User: An aspartate sits between an isoleucine and a leucine in a loop of my target, an HTH merR-type domain-containing protein from Actinomycetota. What does an antibody Fv need to bind there?

The target: MEAGRYLFKVGNQLQKSGEPQGEVVMDYSKNVELLEPIDLSEHLDKVELYLGQVCQIAGISKMQLDYWTNKAQIPTKGKKQRIYDIDALETVMLIKQAKDKGLNLGAAIDAARRFREAGVKTPA

The starting Fv: VH: DVKLVESGGGLVKLGGSLKLSCAASGFTFIKYSMSWVRQTPEKRLELVAVIYFYDIGTYYPDTVKGRFTISRDNAQNTLYLQMSSLKSEDTALYYCARSNLSLGAAIDYWGQGTTLTVSS VL: DVVMTQTPLSLPVSLGDQASISCRSSQSLLSKRGNTYLHWYLQKPGQSPKLLIYKVSNRASGVPDRFSGSGSGTDFTLKISRVEAEDLGVYFCSQALKLPYTFGGGTKLEIK

Predicted structure:
Amino acid sequence: MEAGRYLFKVGNQLQKSGEPQGEVVMDYSKNVELLEPIDLSEHLDKVELYLGQVCQIAGISKMQLDYWTNKAQIPTKGKKQRIYDIDALETVMLIKQAKDKGLNLGAAIDAARRFREAGVKTPA
Amino acid sequence: DVKLVESGGGLVKLGGSLKLSCAASGFTFIKYSMSWVRQTPEKRLELVAVIYFYDIGTYYPDTVKGRFTISRDNAQNTLYLQMSSLKSEDTALYYCARSNLSLGAAIDYWGQGTTLTVSS
Amino acid sequence: DVVMTQTPLSLPVSLGDQASISCRSSQSLLSKRGNTYLHWYLQKPGQSPKLLIYKVSNRASGVPDRFSGSGSGTDFTLKISRVEAEDLGVYFCSQALKLPYTFGGGTKLEIK
């Protein structure tokens, strides 16, 4: 909790202070608006990707992907090599989008998680 | 400056085989899903095959599954369609197509097409 | 497969008219993530199809603002506010939610 993200906003959005404060609440409500759908096909749900493939697709280093996977608690399979499914890939790509828009990693993970939760509603 | 140029069409007998090619330029080839879409003599458009970005998967509708194979050479920026066991209903104009996932998998570029005619 | 039904099949117009083309899908094109995967293509005479509108209402690059798309669920409309000669050809709607991606039968926009 105390390792929360710290962000100064440029433009019309006010952002956080640098430390946990009892009264100051980070406004995450607009971070989800920075994200765009990736529109992966449902039939890709059988795809299994290794760390190097995810790194190539998302344009991040292996060190970054390992750190993001642990920090975001992204579900993976495998003992020696992590195996990412299409939902895990989507999460990594959303985090990358948020990072590219200037969010720190904690805010990026939260934005990606919220974006996926808002979009993962089963139709009737 | 995106360009897709199909080649390899022609006249083939029933049950025959043919390989189509599509030369791609003007974009980072591996980053895009590619597909083949055909236009029948009745002018209907039909998806034939898809190869997804970074080659993470392929798709074939039941009408061609087991007879057609989509592939690509990322070093040569070339998309292929290997067709076998050809039927009269495979007669069509075959388009190379680039899909853009950011656009909802819309086909944002089409080639000029290459014609396959399957004769009895 | 998702069936895409276009009406009318042929739409004769005079230059400067407004044109309206309907597309209906046999099932909702709304994804679990809130996007609607309905696209429009124009095939001009002697040419390959070109993307006109993606995800219902977004104009592709270089498409004039006289083209607009609307609709939701299963019922979609393409409108051309003032038809120009370069707009003539066959319009196809398409869905990209369920594989195989499918196309409507086309609407031919032609001069009266």

Advisor: That is Asp39, in a loop leading into the helix that holds Glu42, His43 and Leu44. Residues are numbered sequentially along each chain; those marked heavy or light are the antibody's, and the rest are the target's. None of these antibodies has been made or assayed, so all structures and binding effects are computed.

User: The first round combines heavy K31D, G57A and G104S, at positions with no lasting target contact. Is the effect on affinity positive, negative or null?

Advisor: About null, as predicted, so the start remains the baseline. Heavy Ser104 hydrogen-bonds to Asp39 and heavy Ala57 grazes Leu44 and Val47, but the pose shifts and light Arg33 loses Gly119. Gains and losses may cancel.

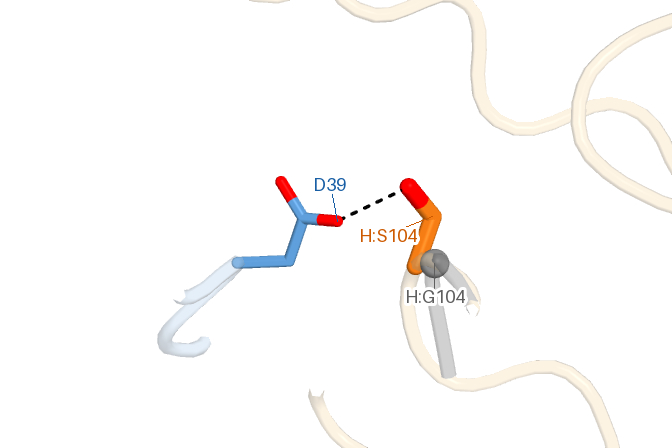
Heavy G104S beside Asp39, with the old side chain gray, the new one orange and target residues blue. Throughout, dashed lines are the polar contacts of just the one model drawn; the description keeps to bonds found in a majority of the models.

User: Take heavy Y52F, L101N and A105L. Heavy Tyr52 rests on Leu44, heavy Leu101 skims Ile38 to Leu40, and heavy Ala105 has no steady partner. Would these tighten or loosen the grip?

Advisor: Tighten it, the predictions say, and all three enter the baseline. Heavy Phe52 covers Ser41, His43 and Leu44, heavy Asn101 bonds backbone to backbone with Asp39, and heavy Leu105 lies against Asp39 and Ser41. Fuller coverage of this stretch probably helps, though no single change can take the credit.

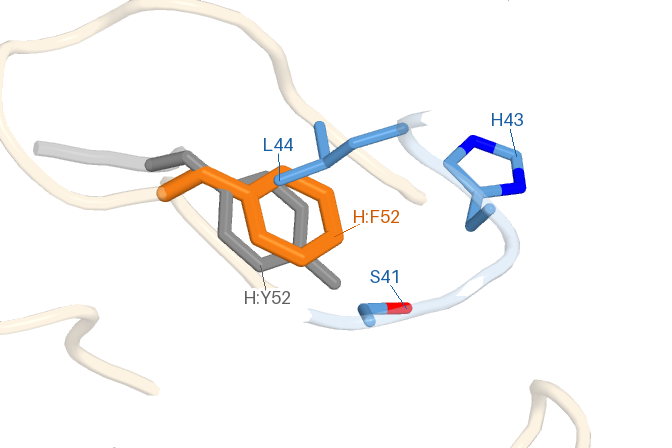
Heavy Y52F with Ser41, His43 and Leu44.

User: In heavy Y54G, S102I and L105K, the old residues respectively meet Gln56 and Ile57, brush Pro37 and Asp39, and cover Asp39 and Ser41. Does the variant bind less or more avidly?

Advisor: Far less avidly, by prediction, so the baseline stands. No reliable pose emerges. Removing a ring and charging a packing side chain could both cost nonpolar contact, even with acidic Asp39 nearby.

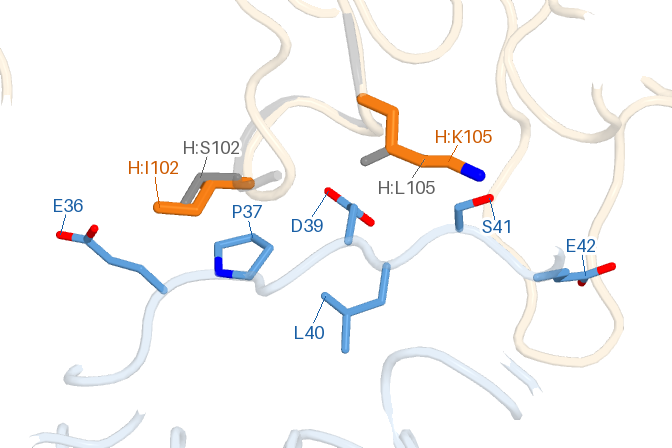
Heavy L105K and S102I laid onto the earlier pose, near Pro37, Asp39 and Ser41.

User: Heavy Phe52 spans Ser41, His43 and Leu44, while light Arg33 forms salt bridges with Asp87 and Glu90. How do heavy F52L and light R33K change binding?

Advisor: They sharply erode predicted binding and are dropped. Heavy Leu52 reaches only Leu44, light Lys33 bridges only to Glu90, and heavy Ile56, Tyr59 and Asn101 lose contacts too. Both replacements are chemically conservative, but the flat ring and the forked guanidinium may be better at reaching several partners.

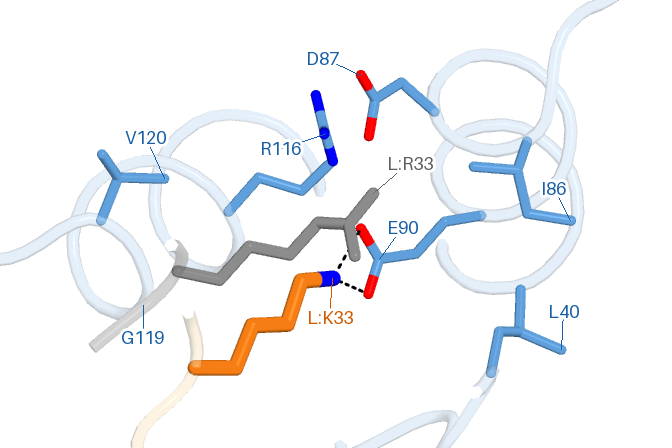
Light R33K near Asp87, Glu90 and Arg116.

User: If we make heavy F52G and N101L, replacing the ring over Ser41, His43 and Leu44 and the residue backbone-bonded to Asp39, do we lose affinity?

Advisor: Yes, predicted affinity falls steeply, and neither is kept. The complex has no dependable structure. The start held a pose with heavy Leu101, so the missing ring is the likelier cause.

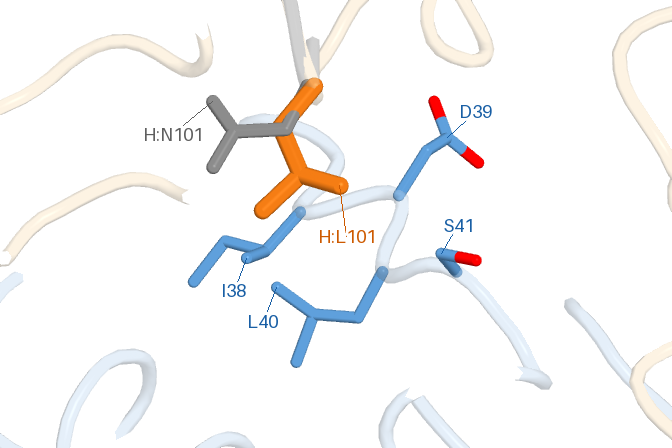
Heavy N101L laid onto the earlier pose, beside Ile38, Asp39 and Leu40.

User: Heavy F52L and F53A alter that same ring and its neighbor, which leans on Leu40. Is the effect positive, negative or null?

Advisor: Strongly negative in the model, leaving the baseline unchanged. The antibody finds no convincing placement. Shrinking both rings presumably leaves too little surface against Leu40 and Leu44.

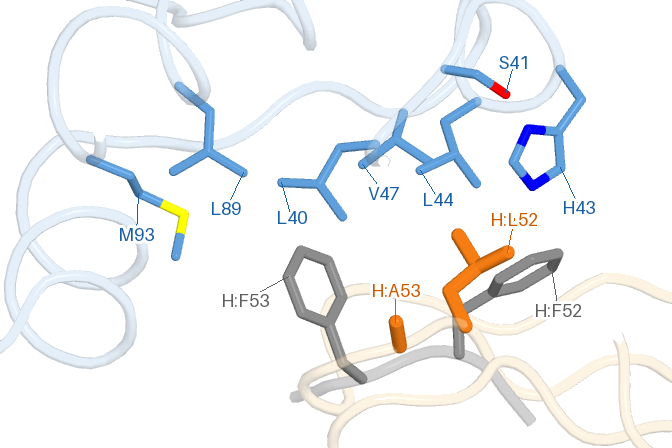
Heavy F52L and F53A near Leu40, His43 and Leu44.

User: Would heavy S99E and S102F tighten or loosen the grip? Heavy Ser99 has no regular contact, and heavy Ser102 just brushes Pro37 and Asp39.

Advisor: They are expected to tighten it, and both join the baseline. Heavy Phe102 settles on Ile38, and heavy Asn101 adds a hydrogen bond to the Asp39 backbone. Covering that greasy isoleucine is a plausible benefit. Heavy Glu99 has no steady target partner, so its role is unclear.

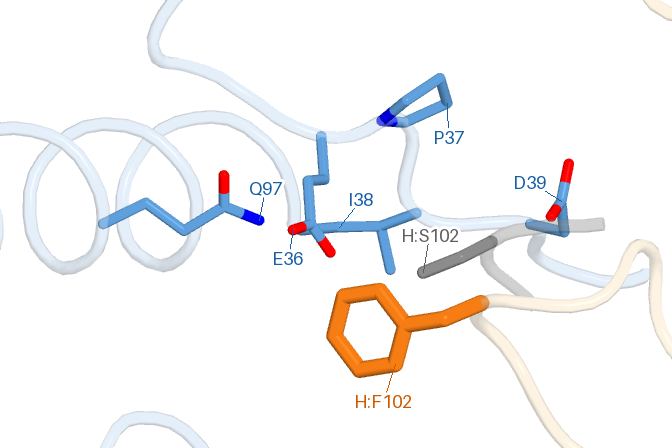
Heavy S102F beside Pro37, Ile38 and Asp39.

User: Heavy Tyr54 lies on Gln56 and Ile57, and heavy Phe102 on Ile38. With heavy Y54D and F102L, is binding less or more avid?

Advisor: Much less avid, as modelled, and both are discarded. No trustworthy pose forms. Aspartate probably suits nonpolar Ile57 poorly, and leucine may cover Ile38 less well than a ring.

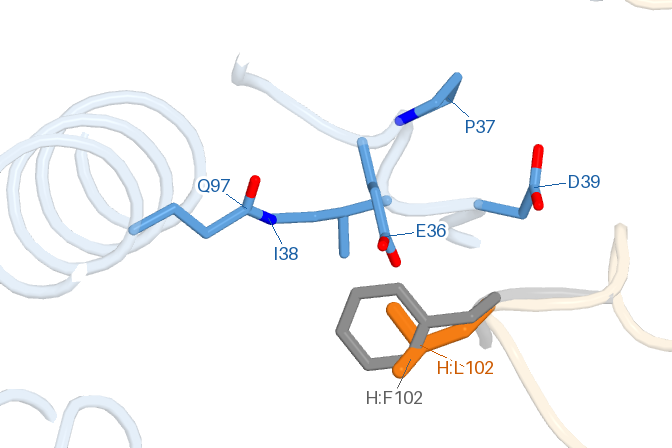
Heavy F102L laid onto the earlier pose, near Ile38 and Asp39.

User: Heavy Asn101 bonds to the Asp39 backbone, light Arg33 pairs with Asp87 and Glu90, and light Leu99 touches His43. What do heavy N101P, light R33N and light L99A do to binding?

Advisor: They badly erode it in the predictions, so the baseline holds. The binding geometry is uncertain. Proline has no backbone NH to donate, asparagine lacks the charge for a salt bridge, and alanine is short; any of these might matter.

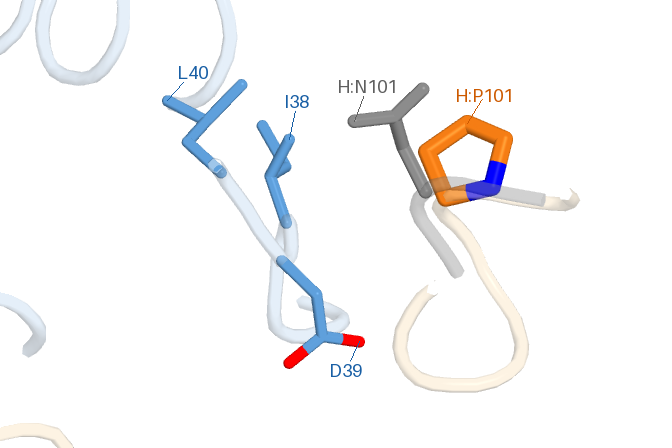
Heavy N101P laid onto the earlier pose, beside Ile38, Asp39 and Leu40.

User: Heavy Thr58 hydrogen-bonds through its backbone to His43, and heavy Phe102 covers Ile38. If we make heavy T58Q and F102W, do we lose affinity?

Advisor: Yes, computed affinity falls, and we keep the baseline. Heavy Trp102 still covers Ile38, but heavy Gln58 only grazes His43 and heavy Phe52 loses Ser41. The lost bond may be responsible, or the larger ring may nudge the fit.

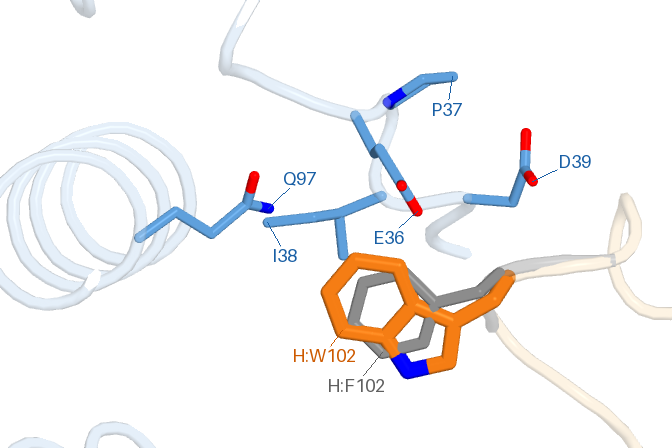
Heavy F102W near Pro37, Ile38 and Asp39.

User: Heavy F102S and light R33K replace the ring on Ile38 and the arginine facing Asp87 and Glu90. Positive, negative or null?

Advisor: Very negative, by prediction, and neither carries forward. Light Lys33 keeps both salt bridges this time, while heavy Ser102 leaves Ile38 and heavy Asn101 loses a bond to Asp39. That points toward the lost ring, although lysine may also be a poorer partner for the acids.

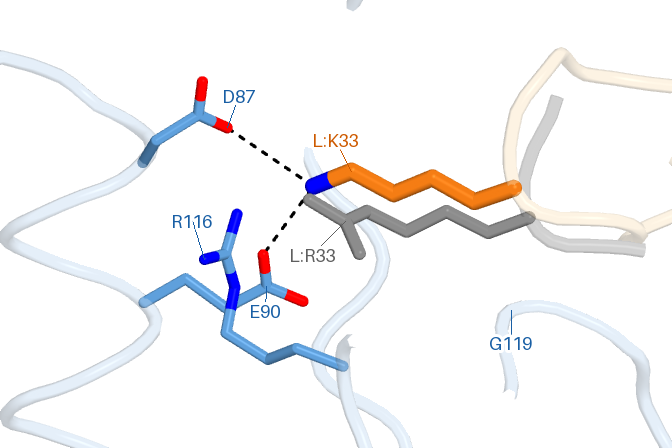
Light R33K with Asp87, Glu90 and Arg116.

User: Would heavy Y54F and light L97T tighten or loosen the grip? Heavy Tyr54 sits against Gln56 and Ile57, and light Leu97 skims Glu42.

Advisor: Tighten it, according to the model, and this becomes the baseline. Both new residues keep the same partners, so the tyrosine hydroxyl seems dispensable. Heavy Phe53 gains Leu89 and light Lys32 engages Glu42, suggesting a subtle reseating that the local contacts don't explain.

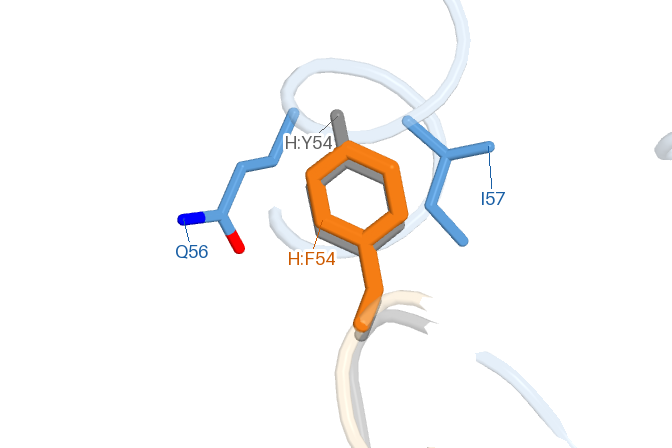
Heavy Y54F against Gln56 and Ile57.

User: Heavy Phe52 covers Ser41, His43 and Leu44, and light Ser31 lightly meets Glu42. Does the variant with heavy F52N and light S31G bind less or more avidly?

Advisor: Far less avidly, in the prediction, so it is set aside. Its pose is unresolved. A small polar amide is probably a poor substitute for the ring, in line with the other nonaromatic replacements there.

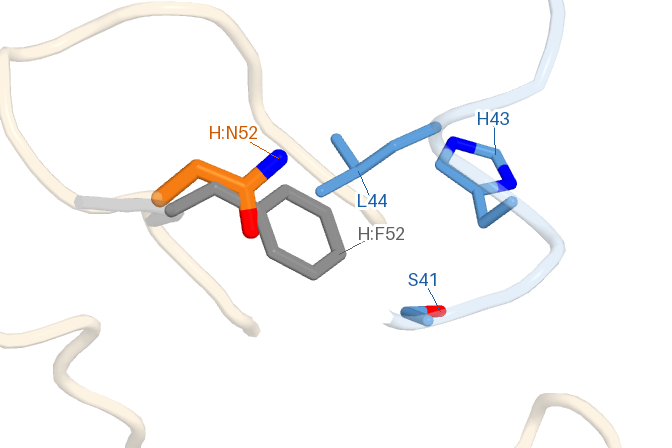
Heavy F52N laid onto the earlier pose, near Ser41, His43 and Leu44.

User: Heavy Leu103 grazes Asp39, the heavy Gly104 backbone bonds to it, and light Leu99 rests on His43. How do heavy L103Y, heavy G104N and light L99Y affect binding?

Advisor: They erode predicted binding, and the baseline stays. The tyrosines keep the old contacts, but heavy Asn104 loses the Asp39 bond and heavy Thr58 its bond to His43. Heavy Phe102 gains contacts with Asp39 and Leu40, apparently too little compensation. The added bulk may disturb the fit.

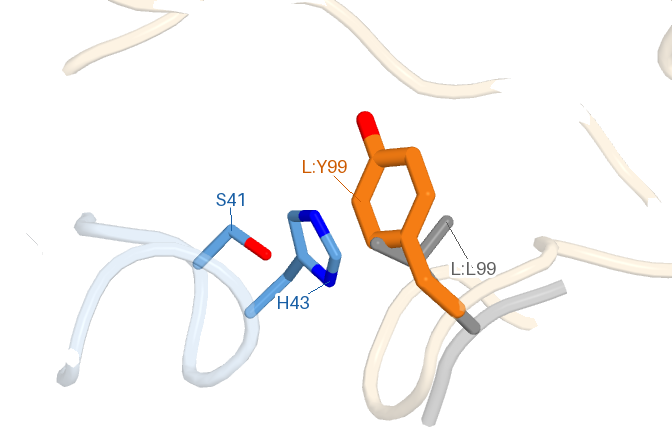
Light L99Y beside Ser41 and His43.

User: If we make heavy T58K and L105A, do we lose affinity? Heavy Thr58 bonds to His43, and heavy Leu105 lies across Asp39, Leu40 and Ser41.

Advisor: Yes, predicted affinity drops a long way, and both are rejected. Neither new residue holds a target contact, and heavy Tyr59 also loses His43. The hold on both loop and helix seems to slacken.

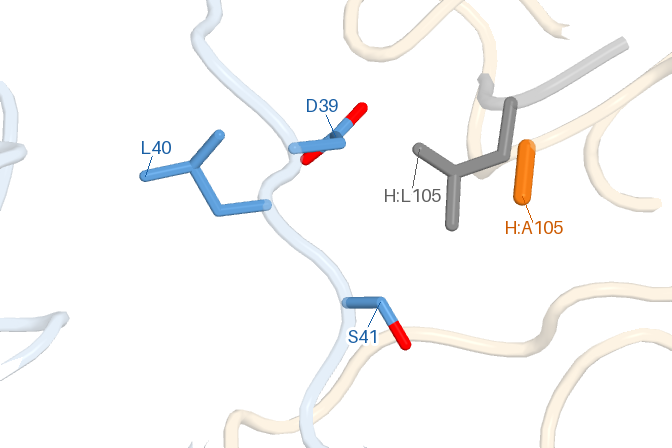
Heavy L105A near Asp39, Leu40 and Ser41.

User: Heavy F52G and L105A replace two side chains that together cover Asp39 to Ser41, His43 and Leu44. Is the effect positive, negative or null?

Advisor: Heavily negative, as computed, so the baseline is retained. No credible pose appears, probably because so much packing surface is removed.

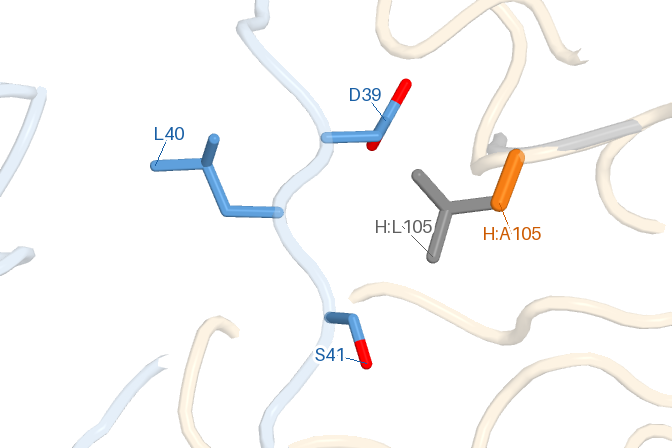
Heavy L105A laid onto the earlier pose, by Asp39, Leu40 and Ser41.

User: Which design comes out best, and what does this target want?

Advisor: The best carries heavy Y52F, Y54F, S99E, L101N, S102F and A105L, plus light L97T. It has a confidently modelled interface and is predicted to bind far better than the start.

Its sequence: VH: DVKLVESGGGLVKLGGSLKLSCAASGFTFIKYSMSWVRQTPEKRLELVAVIFFFDIGTYYPDTVKGRFTISRDNAQNTLYLQMSSLKSEDTALYYCARENNFLGLAIDYWGQGTTLTVSS VL: DVVMTQTPLSLPVSLGDQASISCRSSQSLLSKRGNTYLHWYLQKPGQSPKLLIYKVSNRASGVPDRFSGSGSGTDFTLKISRVEAEDLGVYFCSQATKLPYTFGGGTKLEIK

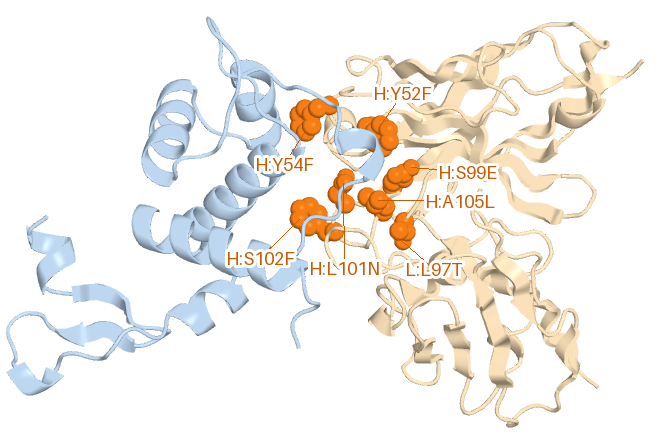
The final complex, with the target pale blue, the antibody pale orange and changed side chains as orange spheres.

The predictions favor nonpolar cover around a well-bonded Asp39. That means phenylalanines at heavy 52 for Ser41, His43 and Leu44, heavy 53 for Leu40 and Leu89, heavy 54 for Gln56 and Ile57, and heavy 102 for Ile38, with heavy Leu105 across Asp39 to Ser41. Asp39 takes hydrogen bonds from heavy Asn101, heavy Gly104 and light Tyr37, and a salt bridge from light Lys55.

Heavy Thr58, heavy Tyr59 and light Leu99 hold His43. Positive light-chain residues meet the other acids: light Lys98 pairs with Glu42, light Lys32 with Asp45, and light Arg33 with Asp45 and Asp87.

The predictions disfavor removing the rings, shortening or charging heavy Leu105, replacing light Arg33 or heavy Thr58, and adding bulk around heavy 102 to 104. Since every round combines changes, each preference for a single position remains an inference.